# Substitutions in a nanobody modelled against an Smr domain-containing protein

The binder covered a helix, the loop after it and an adjoining strand on an Smr domain-containing protein from a Gemmatimonadota bacterium. This surface mixed charged side chains with nonpolar ones and exposed backbone. All structures and outcomes reported here were computed, and no affinity was measured.

Target sequence: MSTRQRWSGGIADPATEVDLRGQRADEAEMALCRALDGAAVADLRELRVIHGLGTGALRKRVSEVLARDARVEDFRAGRPGEGGHGVTVVRIR

Starting nanobody sequence: QVQLVETGGGLVQAGGSLRLSCAASGRTSSIIAMAWFRQAPGTEREFVALILANGNAKYADSVKGRFVISRDNDKNMAYLQMNSLKSEDTAIYYCGAVTDPTIPSGSDPDNYQYWGQGTQVTVSS

Predicted structure:
Amino acid sequence: MSTRQRWSGGIADPATEVDLRGQRADEAEMALCRALDGAAVADLRELRVIHGLGTGALRKRVSEVLARDARVEDFRAGRPGEGGHGVTVVRIR
Amino acid sequence: QVQLVETGGGLVQAGGSLRLSCAASGRTSSIIAMAWFRQAPGTEREFVALILANGNAKYADSVKGRFVISRDNDKNMAYLQMNSLKSEDTAIYYCGAVTDPTIPSGSDPDNYQYWGQGTQVTVSS
């Protein structure tokens, strides 16, 4: 009787959040796009994007990317328990 | 700096249809979302519908199934097709746009940085 080893393969465990703080806007856009790819492949309905408050430059870049990405159903600011305005909560279609 | 101009308002009988247009000009490539709000006398501005740059739309419960928002990115236009109109739809309709990094909630008028001057819609009996 042969035993088949169960394979826990596939992509790295899909993150339900991505932390972009400290990254330059161009690097953050690439990381966000990779996180959206991973979420879509894993059939996640939600992704939390941590960008911080700072000057608002990172938040603006995140909003621009999300607004144009066809995989995005909508997005909103985080609630107080979700990290507030330093977080964007993304609903994936 | 974005300028918004609404057209298409007017008087219409209940059960009728009307199509509103919103022309955007200026730095239109920075627009994240366009939306319609409405305001009747003595009330706060009420969310009607929004559309993201990717074409995804959201609606207030009171207009779902009767109103359709659309956009033409090449012409920098947003449209609100209003069908099965009711007297309760009577209001000034405002076009709004989001360009600021503030994350839009969609239904909160404080998230919109630009507004048109509004167009009156009156639904009779």

Numbering is sequential along each chain and follows no antibody scheme. Every substitution was in the binder, and each design was built on and compared with the best one so far, the incumbent.

## 1. Ala53Val

Ala53, in CDR2, packed against the target's Arg68. Placed in the incumbent, Ala53Val was predicted to shift binding very unfavorably. No reliable pose emerged, possibly because a branched side chain could not fit so close to the target helix.

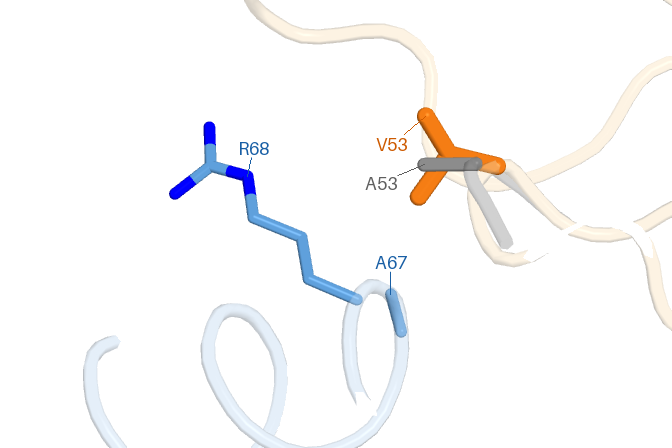
Ala53Val beside target Ala67 and Arg68, with the old side chain in gray, the new one in orange and target residues in blue. In every panel, a dashed line is a polar contact in that particular model; the text counts only contacts that most of the models share.

## 2. Pro101Thr

Pro101, in CDR3, hydrogen-bonded through its backbone to the target's Arg59. The modelled interface after Pro101Thr was plausibly much less stable, and the binder could not be placed with confidence. Threonine retains the backbone carbonyl, so the cost may have come from losing the ring that restrained the loop.

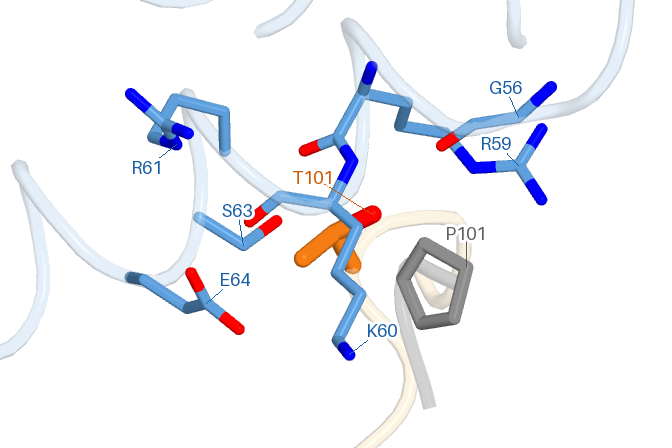
Pro101Thr laid onto the earlier design's pose, near target Arg59, Lys60 and Ser63.

## 3. Leu52Lys/Ile103Arg

Leu52, in CDR2, grazed the target's Ala67, Glu73, Asp74 and Phe75, while Ile103, in CDR3, grazed its Ala77. The pair was a large predicted regression from the incumbent and gave no dependable pose. Long, charged side chains may have suited these partly nonpolar sites poorly, but their effects could not be separated.

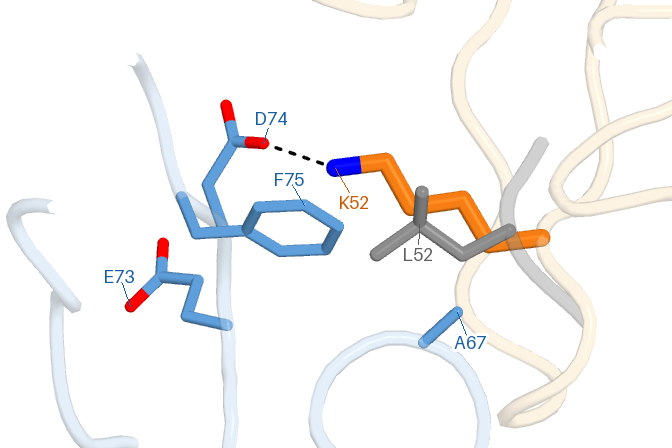
Leu52Lys with target Ala67, Glu73, Asp74 and Phe75.

## 4. Ala53Val/Pro101Thr

This design combined the first two substitutions, replacing the residues that met the target's Arg68 and Arg59. Its affinity was estimated to be far lower than the incumbent's. As with each alone, the pose was uncertain, and neither appeared to compensate for the other.

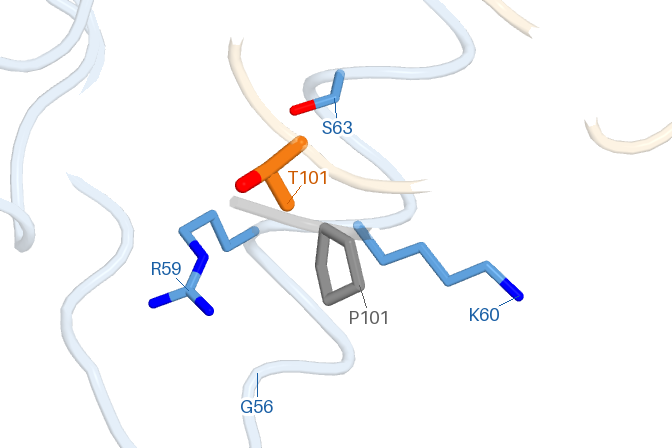
Pro101Thr from the double variant, laid onto the earlier design's pose near target Arg59, Lys60 and Ser63.

## 5. Gly106Lys

Gly106, in CDR3, had no persistent contact with the target. With Gly106Lys, predicted affinity decreased. No convincing pose was obtained, so contacts could not explain the result. One possibility is that the loop, as it stood, did not readily accommodate a side chain here.

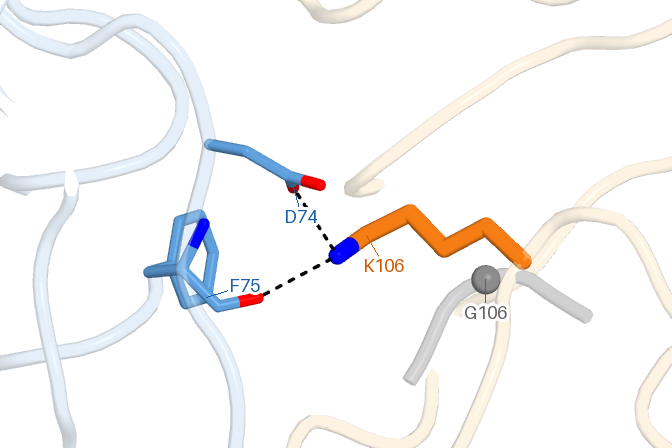
Gly106Lys with target Asp74 and Phe75.

## 6. Pro101Gln/Ile103Phe

Two CDR3 residues were replaced: Pro101, the backbone partner of the target's Arg59, and Ile103, at the edge of its Ala77. Together, the substitutions shifted computed binding very unfavorably and left the pose unresolved. Losing proline may again have mattered, although the bulky phenylalanine could also have contributed.

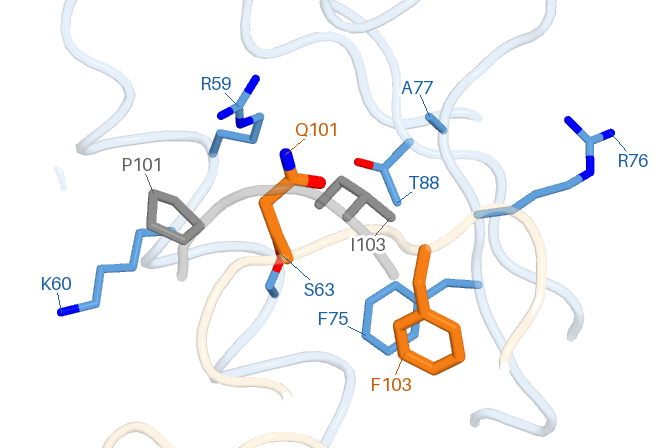
Pro101Gln/Ile103Phe among target residues including Arg59, Ser63, Phe75 and Ala77.

## 7. Asn54Ser

Asn54, in CDR2, packed on the target's Ala67 and Arg68, formed a backbone-to-backbone hydrogen bond with Ala67, and hydrogen-bonded to the backbone of Asp69 and Val72. After Asn54Ser, the interface was predicted to be far less stable, with no trustworthy pose. Serine is shorter and lacks the amide, so it probably could not bridge the backbone groups at the end of the helix.

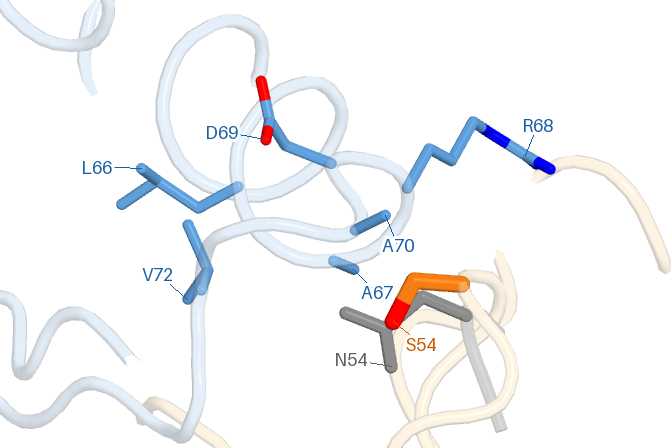
Asn54Ser with target Ala67, Arg68, Asp69 and Val72.

## 8. Ile103Gly

Ile103 made only marginal contact with the target's Ala77. Removing its side chain with Ile103Gly was a predicted regression from the incumbent, and the complex was not confidently modelled. So light a contact hardly explained the loss, which may instead have reflected a change in the shape or mobility of CDR3.

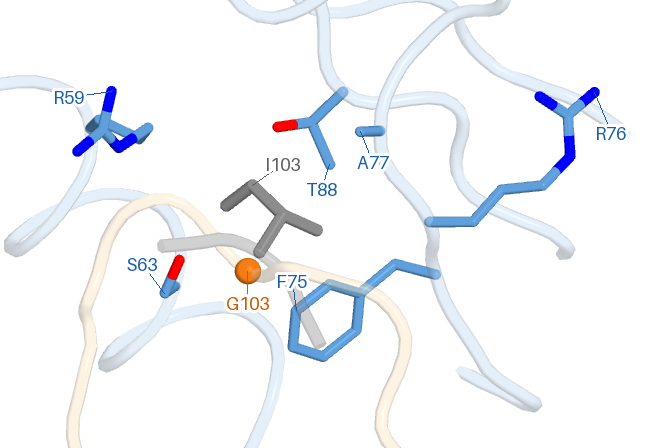
Ile103Gly laid onto the earlier design's pose, near target Phe75, Arg76 and Ala77.

## 9. Asn54Val/Thr102Tyr

Asn54 hydrogen-bonded at the end of the target helix, whereas Thr102, in CDR3, only brushed the target's Arg59. The variant's affinity was estimated to be far below the incumbent's, and no firm pose was found. Valine cannot make side-chain hydrogen bonds, consistent with a need for the amide, but the tyrosine's share was unknown.

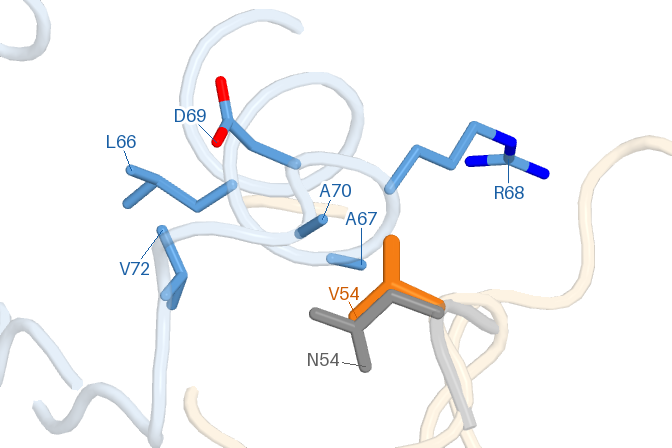
Asn54Val laid onto the earlier design's pose, near target Ala67, Arg68, Asp69 and Val72.

## 10. Asp100Thr/Pro101Tyr

Both CDR3 residues faced the target's Arg59, Asp100 touching it lightly and Pro101 bonding through its backbone. Predicted affinity fell sharply, and the binder's placement was unreliable. The pair removed both a negative charge near the arginine and the proline ring, and either loss could have been responsible.

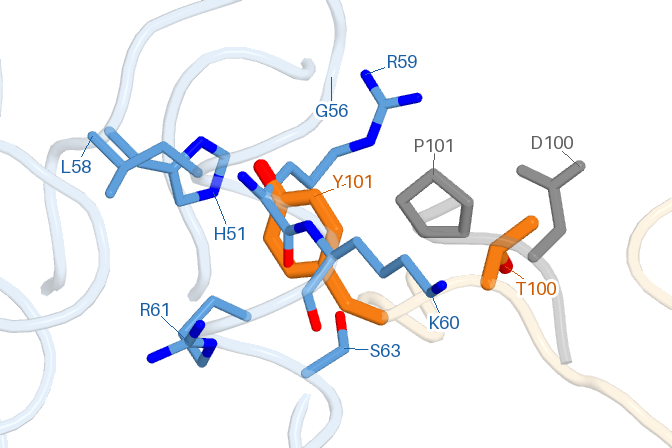
Asp100Thr/Pro101Tyr laid onto the earlier design's pose, near target Arg59, Lys60 and Ser63.

## 11. Ile32Val/Thr102Val

Ile32, in CDR1, packed on the target's Ser63 and Ala67, and Thr102 lay at the margin of its Arg59. In the incumbent, these substitutions produced a large unfavorable shift in predicted binding, without a credible pose. One removed a carbon from a packing residue and the other replaced a hydroxyl with a methyl group, but neither was tested alone.

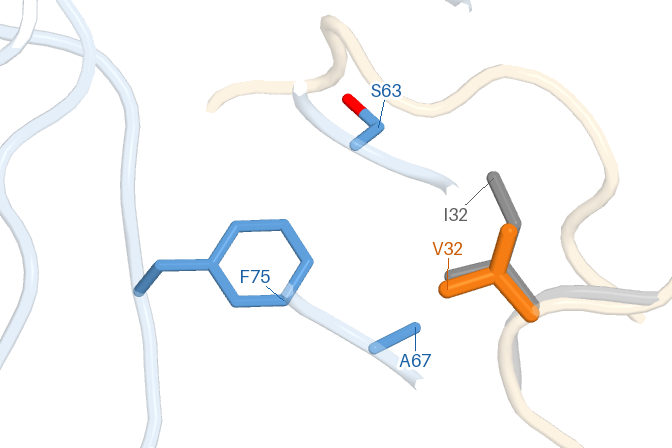
Ile32Val with target Ser63, Ala67 and Phe75.

## 12. Ile103Ser

Ile103, in slight contact with the target's Ala77, was exchanged for a small polar residue. The computed interface after Ile103Ser was plausibly much less stable. No pose was reliable enough to show why, but as with glycine, shrinking this side chain did not suffice alone.

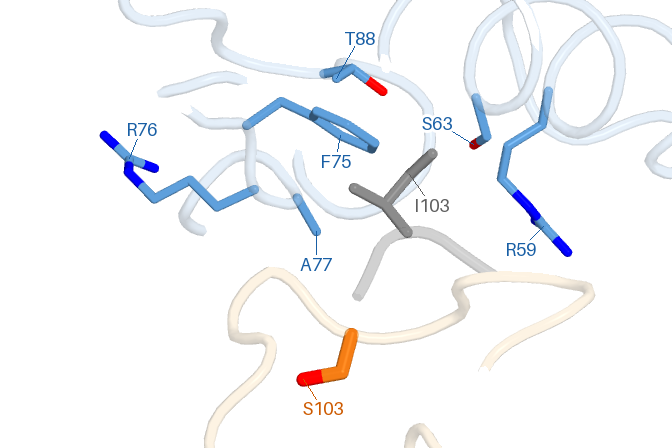
Ile103Ser laid onto the earlier design's pose, near target Phe75, Arg76 and Ala77.

## 13. Ile103Gly/Gly106Lys

The substitutions of designs 8 and 5 were combined at two CDR3 positions that had made little or no target contact. The result was a large predicted improvement on the incumbent, and both were carried forward.

Lys106 formed a salt bridge with the target's Asp74 and a hydrogen bond to the backbone of Phe75, while Gly103 lightly touched Arg76 and Ala77. Elsewhere, binder Ile32 gained packing on target Phe75, Ala53 packed on Ala67, and the Thr102 backbone hydrogen-bonded to His85. Binder Pro104 lost its packing on Phe75, and Lys58 no longer sat near the like charge of target Arg91.

Because each substitution had been unfavorable alone, the gain belonged to the pair. Glycine may have let the loop settle against the strand, with lysine then securing that arrangement.

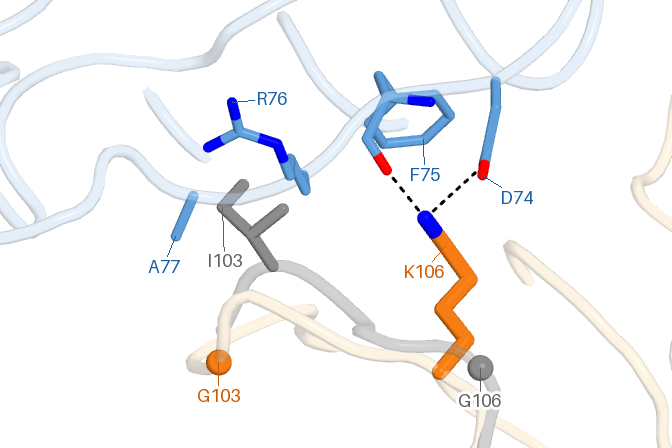
Ile103Gly/Gly106Lys with target Asp74, Phe75, Arg76 and Ala77, the old binder laid onto the new pose.

## 14. Ser29Tyr

Ser29, in CDR1, hydrogen-bonded through its backbone to the target's Arg68. The Ser29Tyr variant's affinity was estimated to be higher than the incumbent's, and the substitution was retained. Tyr29 kept that bond and also packed on target Glu64 and Arg68. Its broad ring probably covered the aliphatic parts of these long side chains, which serine was too small to do.

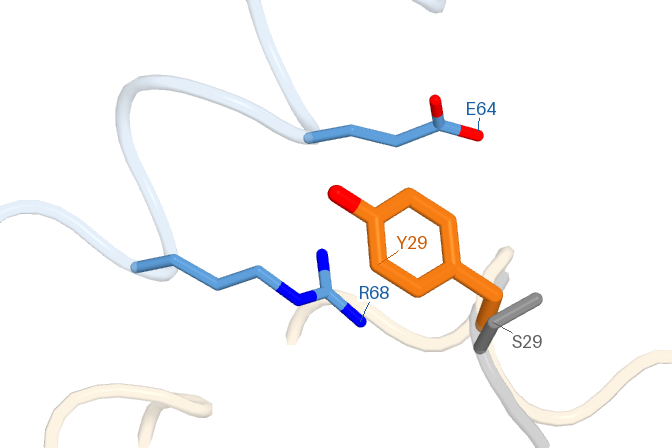
Ser29Tyr with target Glu64 and Arg68.

## 15. Thr99Glu

Thr99, in CDR3, made glancing contact with the target's Lys60. With Thr99Glu, predicted affinity decreased, and the incumbent stood. Glu99 likewise only skimmed Lys60 and formed no salt bridge. The contacts did not explain the decline, but they showed that a nearby opposite charge need not become a partner.

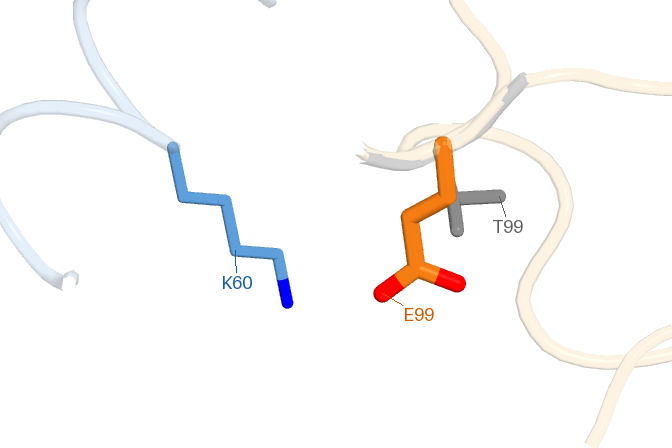
Thr99Glu with target Lys60.

## 16. Ile32Phe

In the incumbent, Ile32 packed on the target's Ser63, Glu64, Ala67 and Phe75. Ile32Phe shifted modelled binding very unfavorably, and confidence in the pose was lost. The rigid aromatic ring was probably too large for a space that isoleucine already filled between helix and strand.

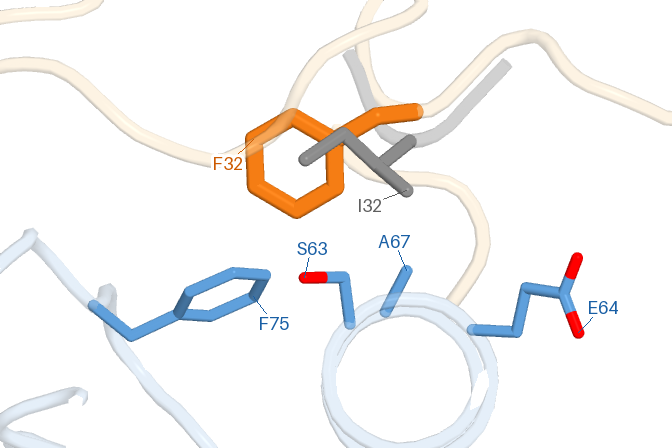
Ile32Phe with target Ser63, Glu64, Ala67 and Phe75.

## 17. Ser30Thr

Ser30, in CDR1, lightly touched the target's Lys60 and Glu64. The interface after Ser30Thr was predicted to be much less stable. Thr30 packed on Glu64, but the neighboring Tyr29 lost its packing on Glu64 and Arg68 and its backbone hydrogen bond to Arg68. The added methyl group may have displaced the loop, costing more than it gained.

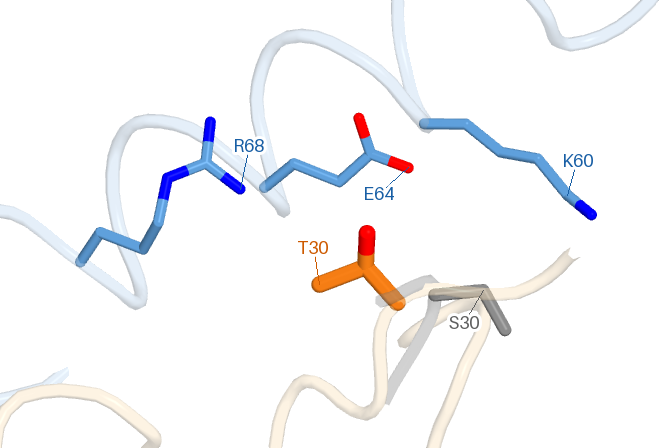
Ser30Thr with target Lys60, Glu64 and Arg68.

## The final design and the target's preferences

The best design was design 14, carrying Ser29Tyr/Ile103Gly/Gly106Lys. It was predicted to bind far better than the starting nanobody, with moderate confidence in the modelled interface.

Final nanobody sequence: QVQLVETGGGLVQAGGSLRLSCAASGRTYSIIAMAWFRQAPGTEREFVALILANGNAKYADSVKGRFVISRDNDKNMAYLQMNSLKSEDTAIYYCGAVTDPTGPSKSDPDNYQYWGQGTQVTVSS

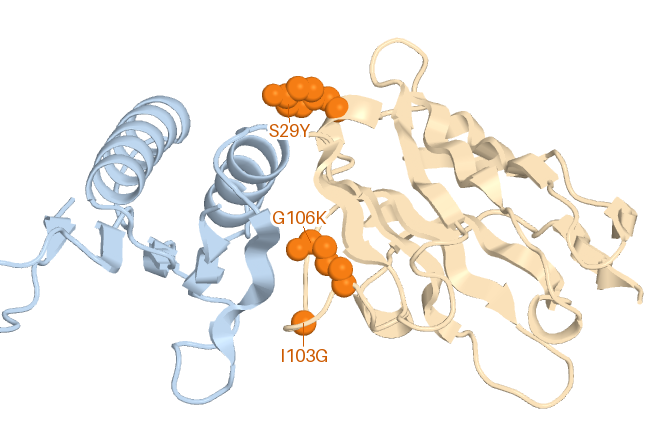
The final complex, with the target in pale blue, the binder in pale orange and side chains that differ from the start as orange spheres.

Along the target helix, the predictions favored closely fitted binder side chains: an aromatic Tyr29 over Glu64 and Arg68, a small Ser30 beside it, an aliphatic Ile32 between Ala67 and Phe75, and a compact Ala53. They also favored the amide of Asn54 against the target backbone at Asp69 and Val72.

Along the strand, they favored Gly103 and Lys106 together. In the final model, Gly103 formed a backbone-to-backbone hydrogen bond with target Ala77, Lys106 engaged Asp74 and the Phe75 backbone, and Leu52 packed on Phe75. Binder Lys58 and Asp100 formed salt bridges with target Glu73 and Arg59, and Pro101 packed on Ser63, although neither salt bridge was tested in isolation.

The predictions disfavored added bulk at binder positions 30, 32 and 53, glutamate at 99, replacement of Asn54 or Pro101, and either Gly103 or Lys106 without the other.